# Swaps in a minibinder against Niastella yeongjuensis acylphosphatase

The binder covered a patch of Niastella yeongjuensis acylphosphatase made up of a tyrosine-bearing loop, the helix after it, a neighbouring proline-rich loop and an arginine near the chain's end. It was a 92-residue minibinder that faced this surface mainly with its second and third helices. Nothing here was measured: the structures were predicted, and every statement about binding was inferred from them.

Target sequence: MEQTISITVIGLVQGVYYRQSTKEKALELGISGIVKNLPNGNVHILATGTAHQLDELVHWCKQGPPHAKVNSVNVEPMEKQVFMSFVIQRS

Starting binder: MNKKELKEKLKKLVKEEKEKYKKGEVPFDQDVILELFFEAVDKSNLSEKQKKRLKKKFKKYAYELIGKYSPEETFEKYLKKIEELFEEEEKQ

Structure prediction before any mutation:
């Protein structure tokens, strides 16, 4: 059974290819959703997948790509949303 | 899209992003060039082996650039790297 979560990544996480790396990891895990940069410097992810897939993604988010410095990862359950794939949203 | 067309498309995408930055239409966001590179390579008709090789090499180079150069220098380094990568692929 799939569910949707909101993930907010706080730290030095923009300008270090976090969005592309998130997409690669999500696709590897079979997760659909969206990743984007927020104006406040954080990265935001909406992710739909099984509980196991989402746990794996959240675990990865705490590390991120090599140059990221992740301070915290906040996770909130969301009303289920259907995504066709995993995409980077550039405003 | 074949290898030659892919190279020209990638150069065009970098130049377009550079021009938007110079006009003040977008802030400098070096992540965008890597993202556009992966998207274009994935849509090409190159083999999976060629796609993985190009993406791995460009990603490694992109990480080496983090925090080291001005925006203008970074755009030019990306353009030069694209030329180098496709010259290497012609030898394969």
């Amino acid at each position: 059974m799939e569910q949707t979560i909101s993930i907010t990544v706080i730290g030095l996480v923009q300008g270090v290819y976090y969005r592309q790396s998130t997409k690669e990891k999500a696709l590897e895990l079979g997760i659909s959703g969206i990743v984007k940069n927020l104006p406040n410097g954080n990265v935001h992810i909406l992710a739909t997948g099984t509980a196991h897939q989402l746990d794996e993604l959240v675990h990865w988010c705490k590390q991120g790509p090599p140059h990221a410095k992740v301070n915290s990862v906040n996770v909130e359950p969301m009303e289920k949303q259907v995504f066709m794939s995993f995409v980077i949203q550039r405003s | 899209m074949n290898k030659k067309e892919l190279k020209e498309k990638l150069k065009k995408l970098v130049k377009e992003e550079k021009e938007k930055y110079k006009k003040g239409e977008v802030p400098f966001d070096q992540d965008v060039i890597l993202e556009l590179f992966f998207e274009a390579v994935d849509k090409s008709n190159l083999s999976e082996k060629q796609k993985k090789r190009l993406k791995k090499k460009f990603k490694k180079y992109a990480y080496e650039l983090i925090g080291k150069y001005s925006p203008e220098e970074t755009f030019e380094k990306y353009l030069k790297k694209i030329e180098e990568l496709f010259e290497e692929e012609e030898k394969q």

Each round applied a pair of swaps to the running best, initially the starting binder, and the pair was dropped unless stated otherwise. Residues belong to the binder unless marked as the target's.

## Round 1: D31I+F38Y

D31 lay against target G15 and Y17 and hydrogen-bonded to that loop's backbone, while F38 rested on target Q20 and E24. With D31I+F38Y, the binder was predicted to bind far less avidly than the running best. No reliable bound arrangement emerged. Isoleucine may have left the loop's backbone without a polar partner, or the added hydroxyl may have crowded the target helix.

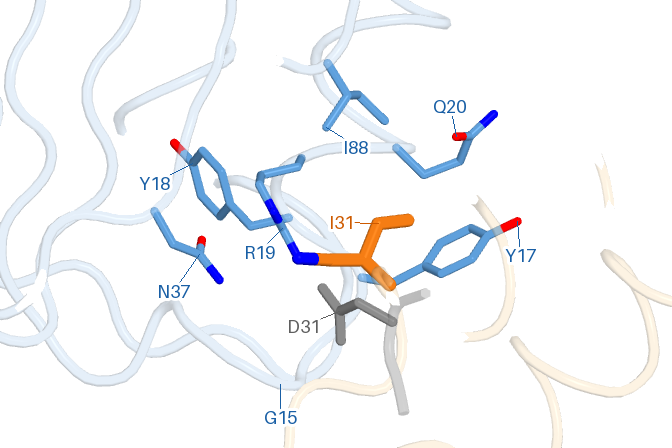
D31I near target G15, Y17 and R19, with the old side chain gray, the new one orange and target residues blue. Dashes in these pictures mark polar contacts in a single prediction; the text goes by what most predictions agree on, which may be fewer bonds.

## Round 2: V32A+L36A

V32 sat against target R90, which L36 only grazed. Predicted binding was diminished by V32A+L36A. A32 still touched target R90, but the arginine traded its salt bridges with E35 and E39 for ones with E17 and D29. The larger side chains may have helped hold it in place.

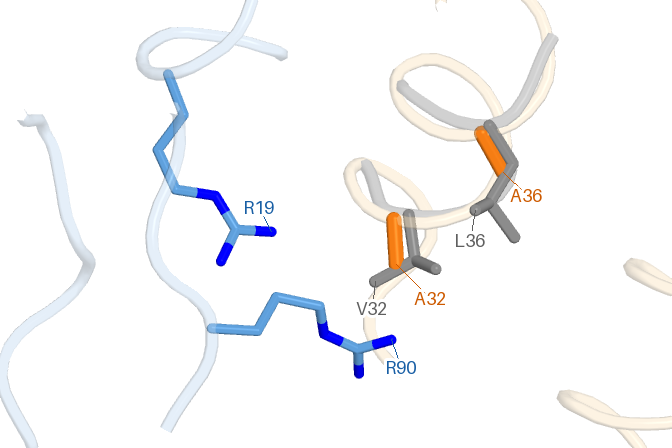
V32A+L36A with target R19 and R90.

## Round 3: D29E+Y63K

D29 formed a salt bridge with target R19. Y63 lay against target Y17, P66 and H67 and hydrogen-bonded to target S21. Following D29E+Y63K, the binder was expected to bind much more weakly. The complex could not be modelled with confidence, so it was unclear whether the longer acid or the new positive charge was responsible.

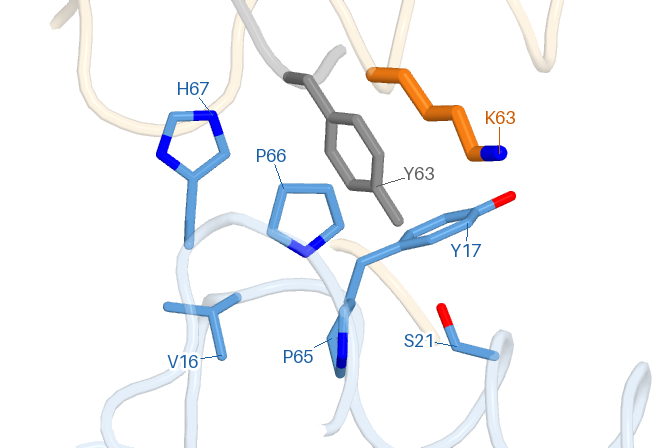
Y63K with target Y17, S21, P66 and H67.

## Round 4: Y63V+I66R

Y63 spanned both target loops, and nearby I66 touched target Y17 and H67. Following Y63V+I66R, computed binding was reduced. V63 reached only target Y17, while R66 met target V16, Y17 and H67 and hydrogen-bonded to the histidine. That bond may not have repaid the cost of placing a charge among these side chains.

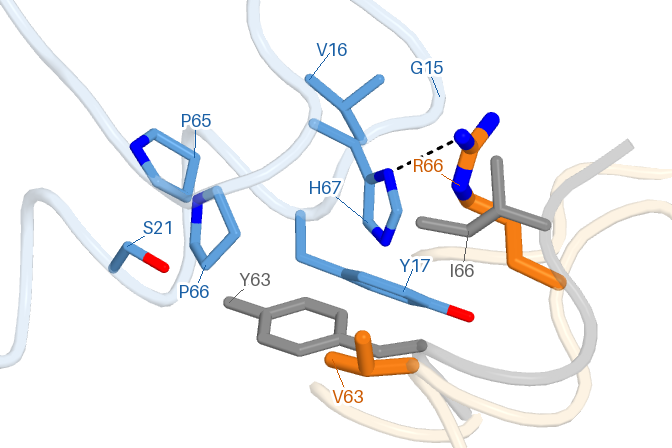
Y63V+I66R with target V16, Y17, P66 and H67.

## Round 5: F38S+Y63F

F38 covered target Q20 and E24, and the Y63 hydroxyl bonded to target S21. Basically, F38S+Y63F pushed predicted binding downward. S38 hardly reached the target helix, while F63 lay on target Y17, P65 and P66 without the hydrogen bond. Lost coverage at position 38 was a plausible cause, though neither swap was tested alone.

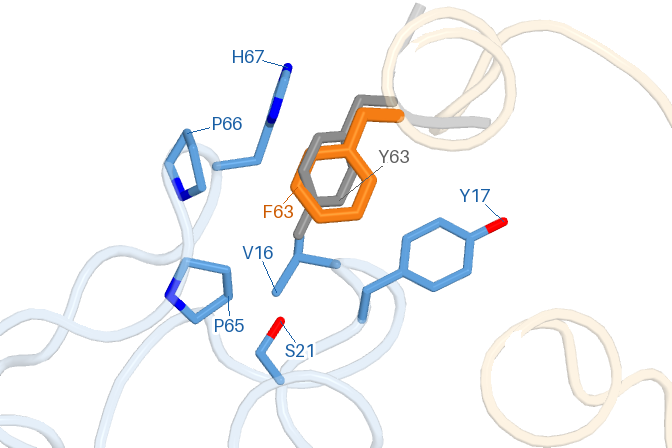
Y63F with target Y17, S21, P65 and P66.

## Round 6: V32L+K59E

V32 touched target R90, and K59 made a salt bridge with target E24. The binder with V32L+K59E was expected to bind far less avidly than the running best. L32 kept its contact, but E59 had no lasting partner. Reversing the charge probably turned attraction to target E24 into repulsion.

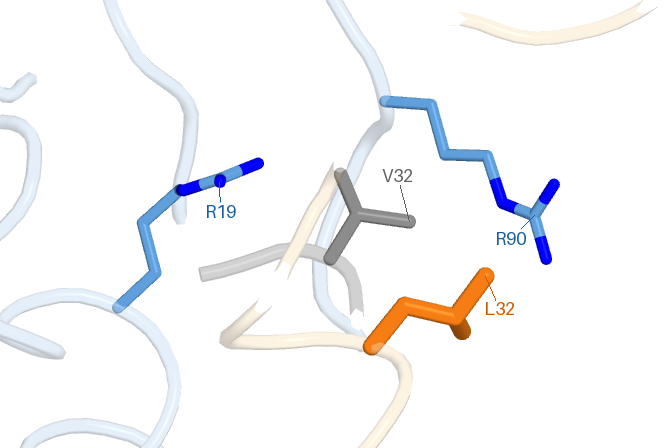
V32L with target R19 and R90.

## Round 7: Q30D+Y63Q

Q30 hydrogen-bonded to the backbone of target G15 and, like Y63, leaned on target Y17. Modelled binding was essentially unaffected by Q30D+Y63Q. D30 touched and hydrogen-bonded to target Y17, the only contact Q63 retained. Elsewhere, E17 gained a salt bridge with target R90. An aromatic ring at position 63 thus seemed dispensable, at least alongside D30.

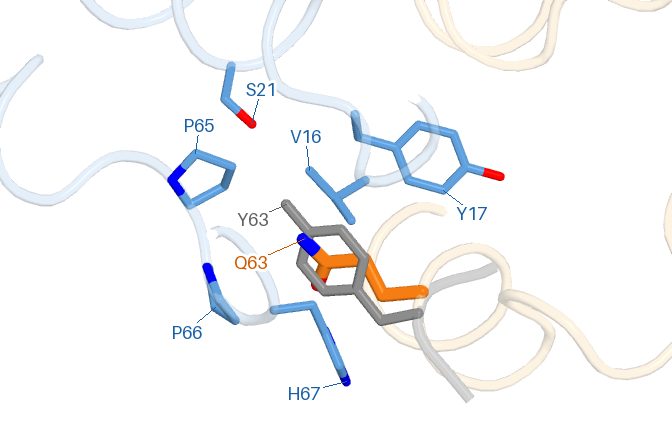
Y63Q with target Y17, S21, P66 and H67.

## Round 8: L34F+I66K

L34 rested on target Y17 and Q20, and I66 on target Y17 and H67. Following L34F+I66K, the binder was predicted to bind more weakly. F34 kept the same partners, while K66 exchanged its packing for a hydrogen bond to the backbone of target G15. Q30, Y63 and Y78 lost their hydrogen bonds to the target, suggesting a disturbed fit around the tyrosine.

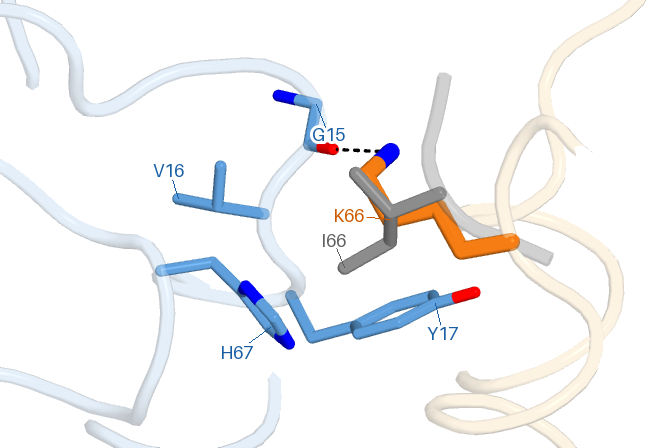
I66K with target G15, Y17 and H67.

## Round 9: E35Q+I66L

E35 formed salt bridges with target R19 and R90 and lay against target R19 and I88. I66 touched target Y17 and H67. Following E35Q+I66L, predicted binding was about unaltered. L66 kept both contacts, and Q35 hydrogen-bonded to target K23 and the backbone of target I88. These bonds, with a new salt bridge from E17 to target R90, may have offset the lost charge.

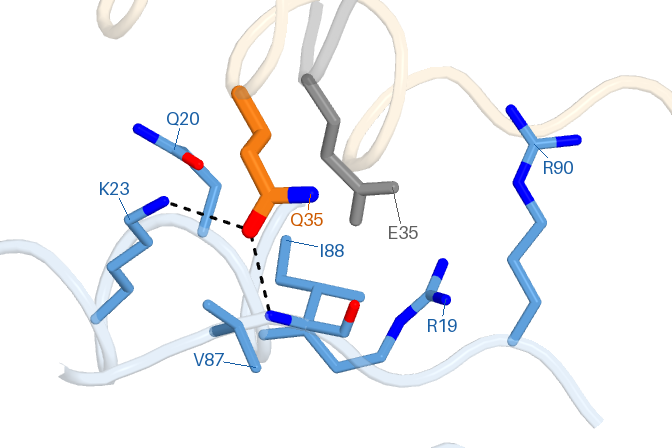
E35Q with target R19, K23, I88 and R90.

## Round 10: E39Q+A62W

E39 paired with target R90. A62 sat against target Y17 and hydrogen-bonded to it through its own backbone. Basically, E39Q+A62W pushed computed binding sharply downward. No convincing complex was found. Tryptophan was probably too bulky for so close an approach, and losing the acid may have added to the damage.

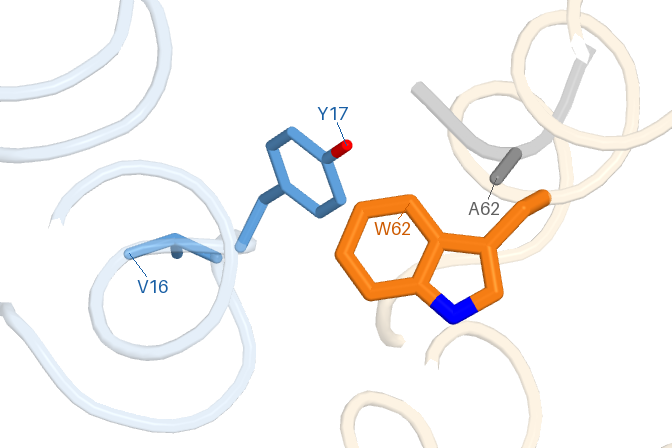
A62W with target V16 and Y17.

## Round 11: E35D+K59R

E35 bridged target R19 and R90, while K59 paired with target E24. With E35D+K59R, the binder was predicted to bind far less avidly than the running best. Its position on the target became uncertain. Both charges were preserved, so reach or shape probably mattered, aspartate being shorter than glutamate and arginine bulkier than lysine.

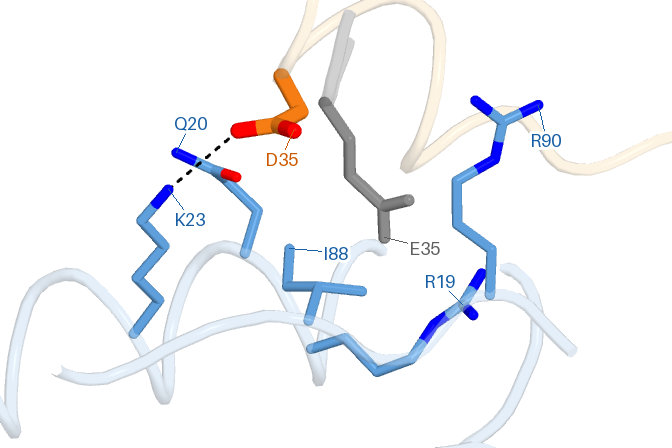
E35D with target R19, I88 and R90.

## Round 12: F38D+A62G

F38 lay over target Q20 and E24, and A62 against target Y17. Expected binding was greatly diminished by F38D+A62G. D38 made no stable contact, and G62 only brushed the tyrosine. An acid near target E24 was probably repelled, while glycine removed a packing methyl group and may have loosened the third helix.

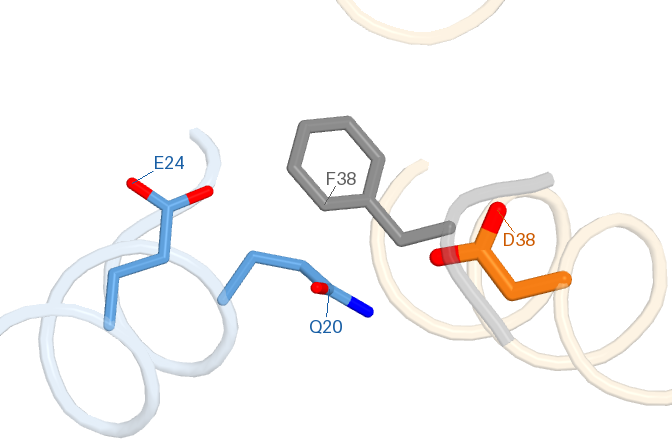
F38D with target Q20 and E24.

## Round 13: D31S+I66L

D31 touched target G15 and Y17 and hydrogen-bonded to the backbone of target V16 and Y17. I66 met target Y17 and H67. Following D31S+I66L, the binder was predicted to bind more strongly, and it became the running best.

Both new residues kept the old packing, although the backbone bonds from positions 30 and 31 disappeared. A small, neutral serine may have been cheaper to bury than aspartate. I66L had brought no net gain in round 9, which hinted at D31S, but its different partner there left the credit uncertain.

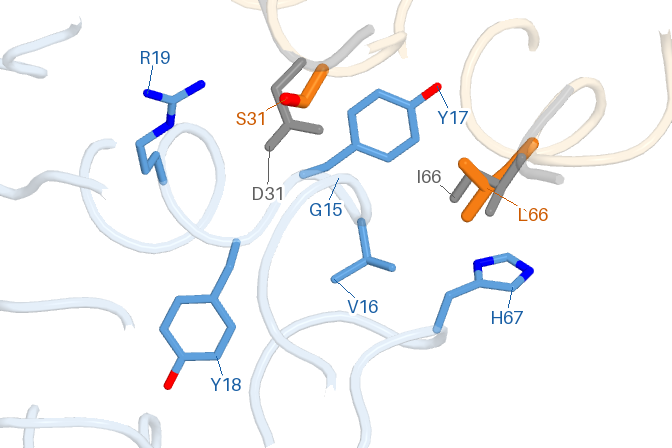
D31S+I66L with target G15, V16, Y17 and H67.

## Round 14: K3L+Q30P

K3, in the first helix, had no regular contact with the target, while Q30 now touched and hydrogen-bonded to target Y17. Following K3L+Q30P, modelled binding was largely unaltered. L3 stayed clear of the target, P30 only grazed the tyrosine, and S31 lost touch with target G15. The glutamine's contacts apparently contributed little.

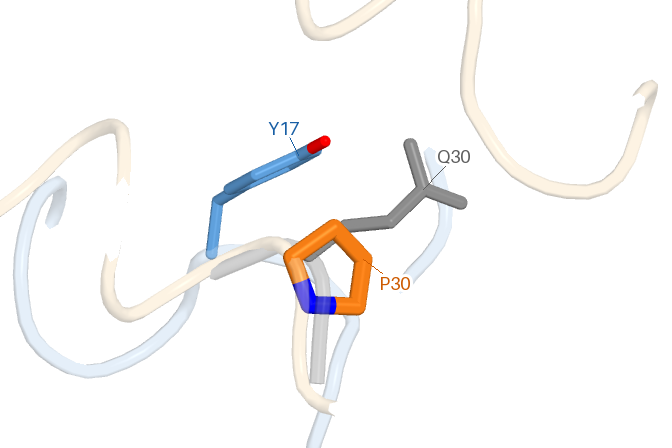
Q30P with target Y17.

## Round 15: D29E+L36I

D29 paired with target R19, and L36 lay at the fringe of target R90. Basically, D29E+L36I pushed predicted binding steeply downward. As with D29E in round 3, no dependable docking resulted. This suggested that the shorter acid fitted better, although isoleucine could also have disturbed the second helix.

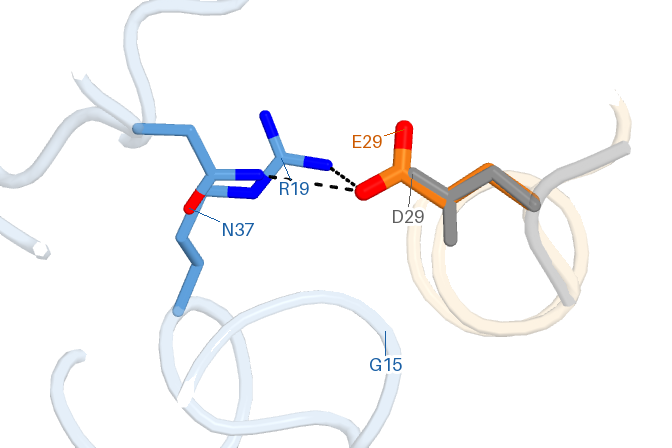
D29E with target G15, R19 and N37.

## Round 16: Q30P+Y78F

Q30 and Y78, the latter in the fourth helix, both hydrogen-bonded to target Y17. The binder with Q30P+Y78F was expected to bind more avidly than the running best, which it replaced.

Both new residues only skimmed the tyrosine, and S31 again lost target G15, so the contacts did not explain the gain. Q30P had made little difference beside K3L, pointing to Y78F or the combination. Phenylalanine may have suited a partly buried position, and proline may have steadied the start of the second helix.

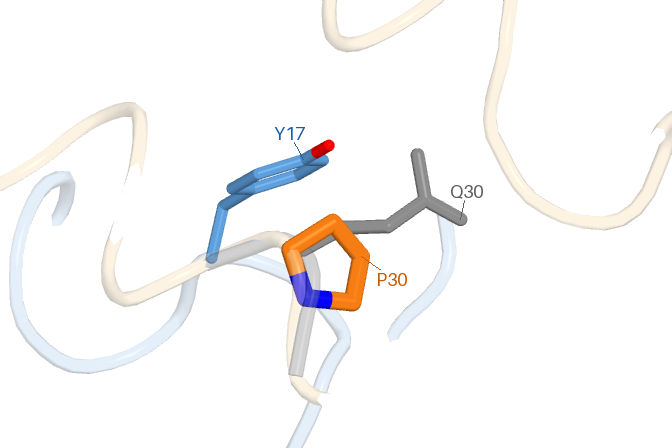
Q30P with target Y17.

## Round 17: E64K+L65I

E64 and L65, in the third helix, made no sustained contact with the target. Predicted binding was diminished by E64K+L65I. Neither replacement gained a contact, so any effect was probably indirect, perhaps through the helix carrying A62 and Y63.

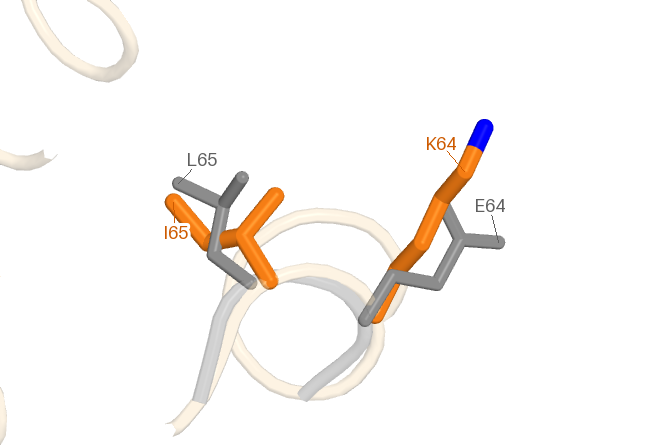
E64K+L65I, with no target residue near enough to draw.

## Round 18: K3L+E64K

Neither K3 nor E64 engaged the target. Following K3L+E64K, the binder was expected to bind about as strongly as before. Both positions stayed out of the interface. This tolerance of E64K made L65I the likelier cause of the drop in round 17.

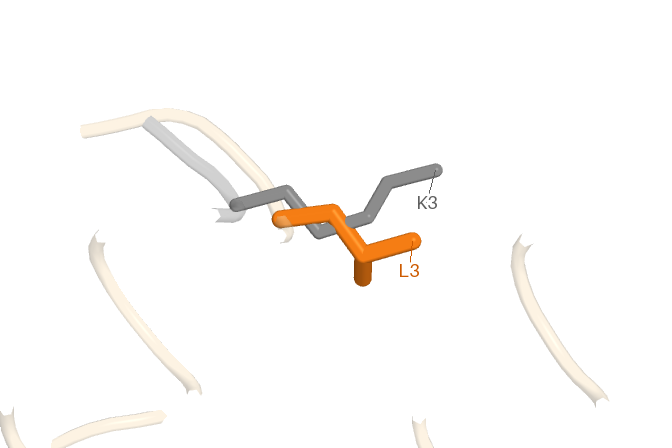
K3L, with no target residue near enough to draw.

## Round 19: L36V+E39I

L36 brushed target R90, and E39 formed a salt bridge with it. Following L36V+E39I, computed binding was greatly reduced. V36 had no steady partner, and I39 barely reached target K23. Target R90 also lost E35, paired with E17 instead and ended up near the like-charged K20. Disruption of the acidic cluster around this arginine was the likely reason.

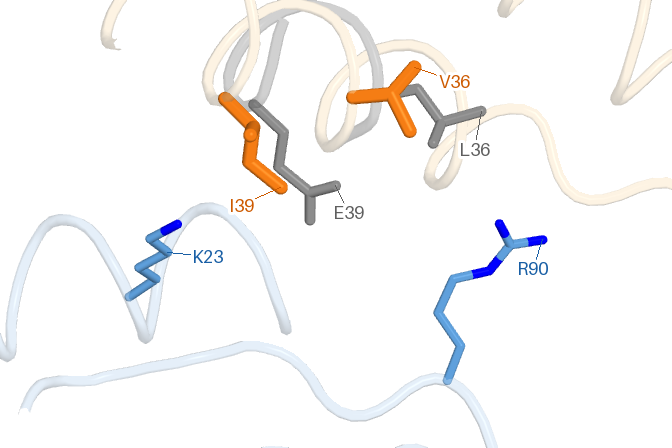
L36V+E39I with target K23 and R90.

## The final design

The best design overall came from round 16 and carried Q30P+D31S+I66L+Y78F. It was predicted to bind far better than the starting binder, with a confidently modelled interface.

Final binder: MNKKELKEKLKKLVKEEKEKYKKGEVPFDPSVILELFFEAVDKSNLSEKQKKRLKKKFKKYAYELLGKYSPEETFEKFLKKIEELFEEEEKQ

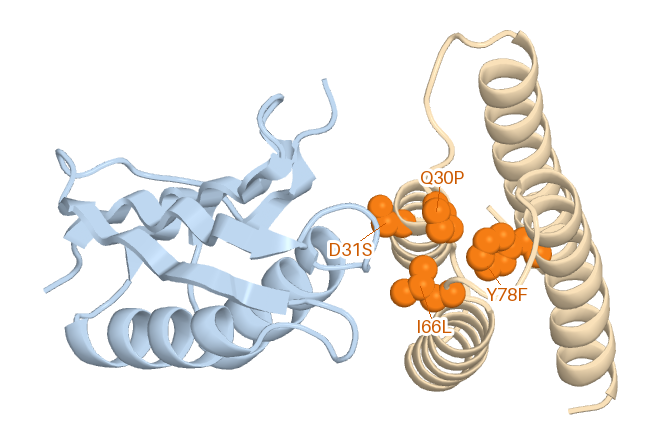
The final complex, with the target pale blue, the binder pale orange and the side chains that differ from the start as orange spheres.

## What this target wants from a binder

The predictions favored a close, uncharged surround for target Y17: small S31 and A62, nonpolar L34 and L66, and Y63, although glutamine passed there in one pairing. Direct hydrogen bonds from positions 30 and 78 were dispensable, and the best design had proline and phenylalanine there. Designs with a positive charge at 63 or 66, or with tryptophan or glycine at 62, fared worse.

Around that centre, the predictions favored complementary charges of suitable length: D29 and E35 for target R19, E35 and E39 for target R90, and K59 for target E24. Glutamine at 35 was tolerated alongside I66L. V32 supported target R90, and F38 covered target Q20 and E24. Every pair that altered D29, V32, L36, F38, E39 or K59 lowered predicted binding, even with conservative swaps, so these positions and L65 looked best left alone. Because swaps always came in pairs, each single-position preference remained an inference.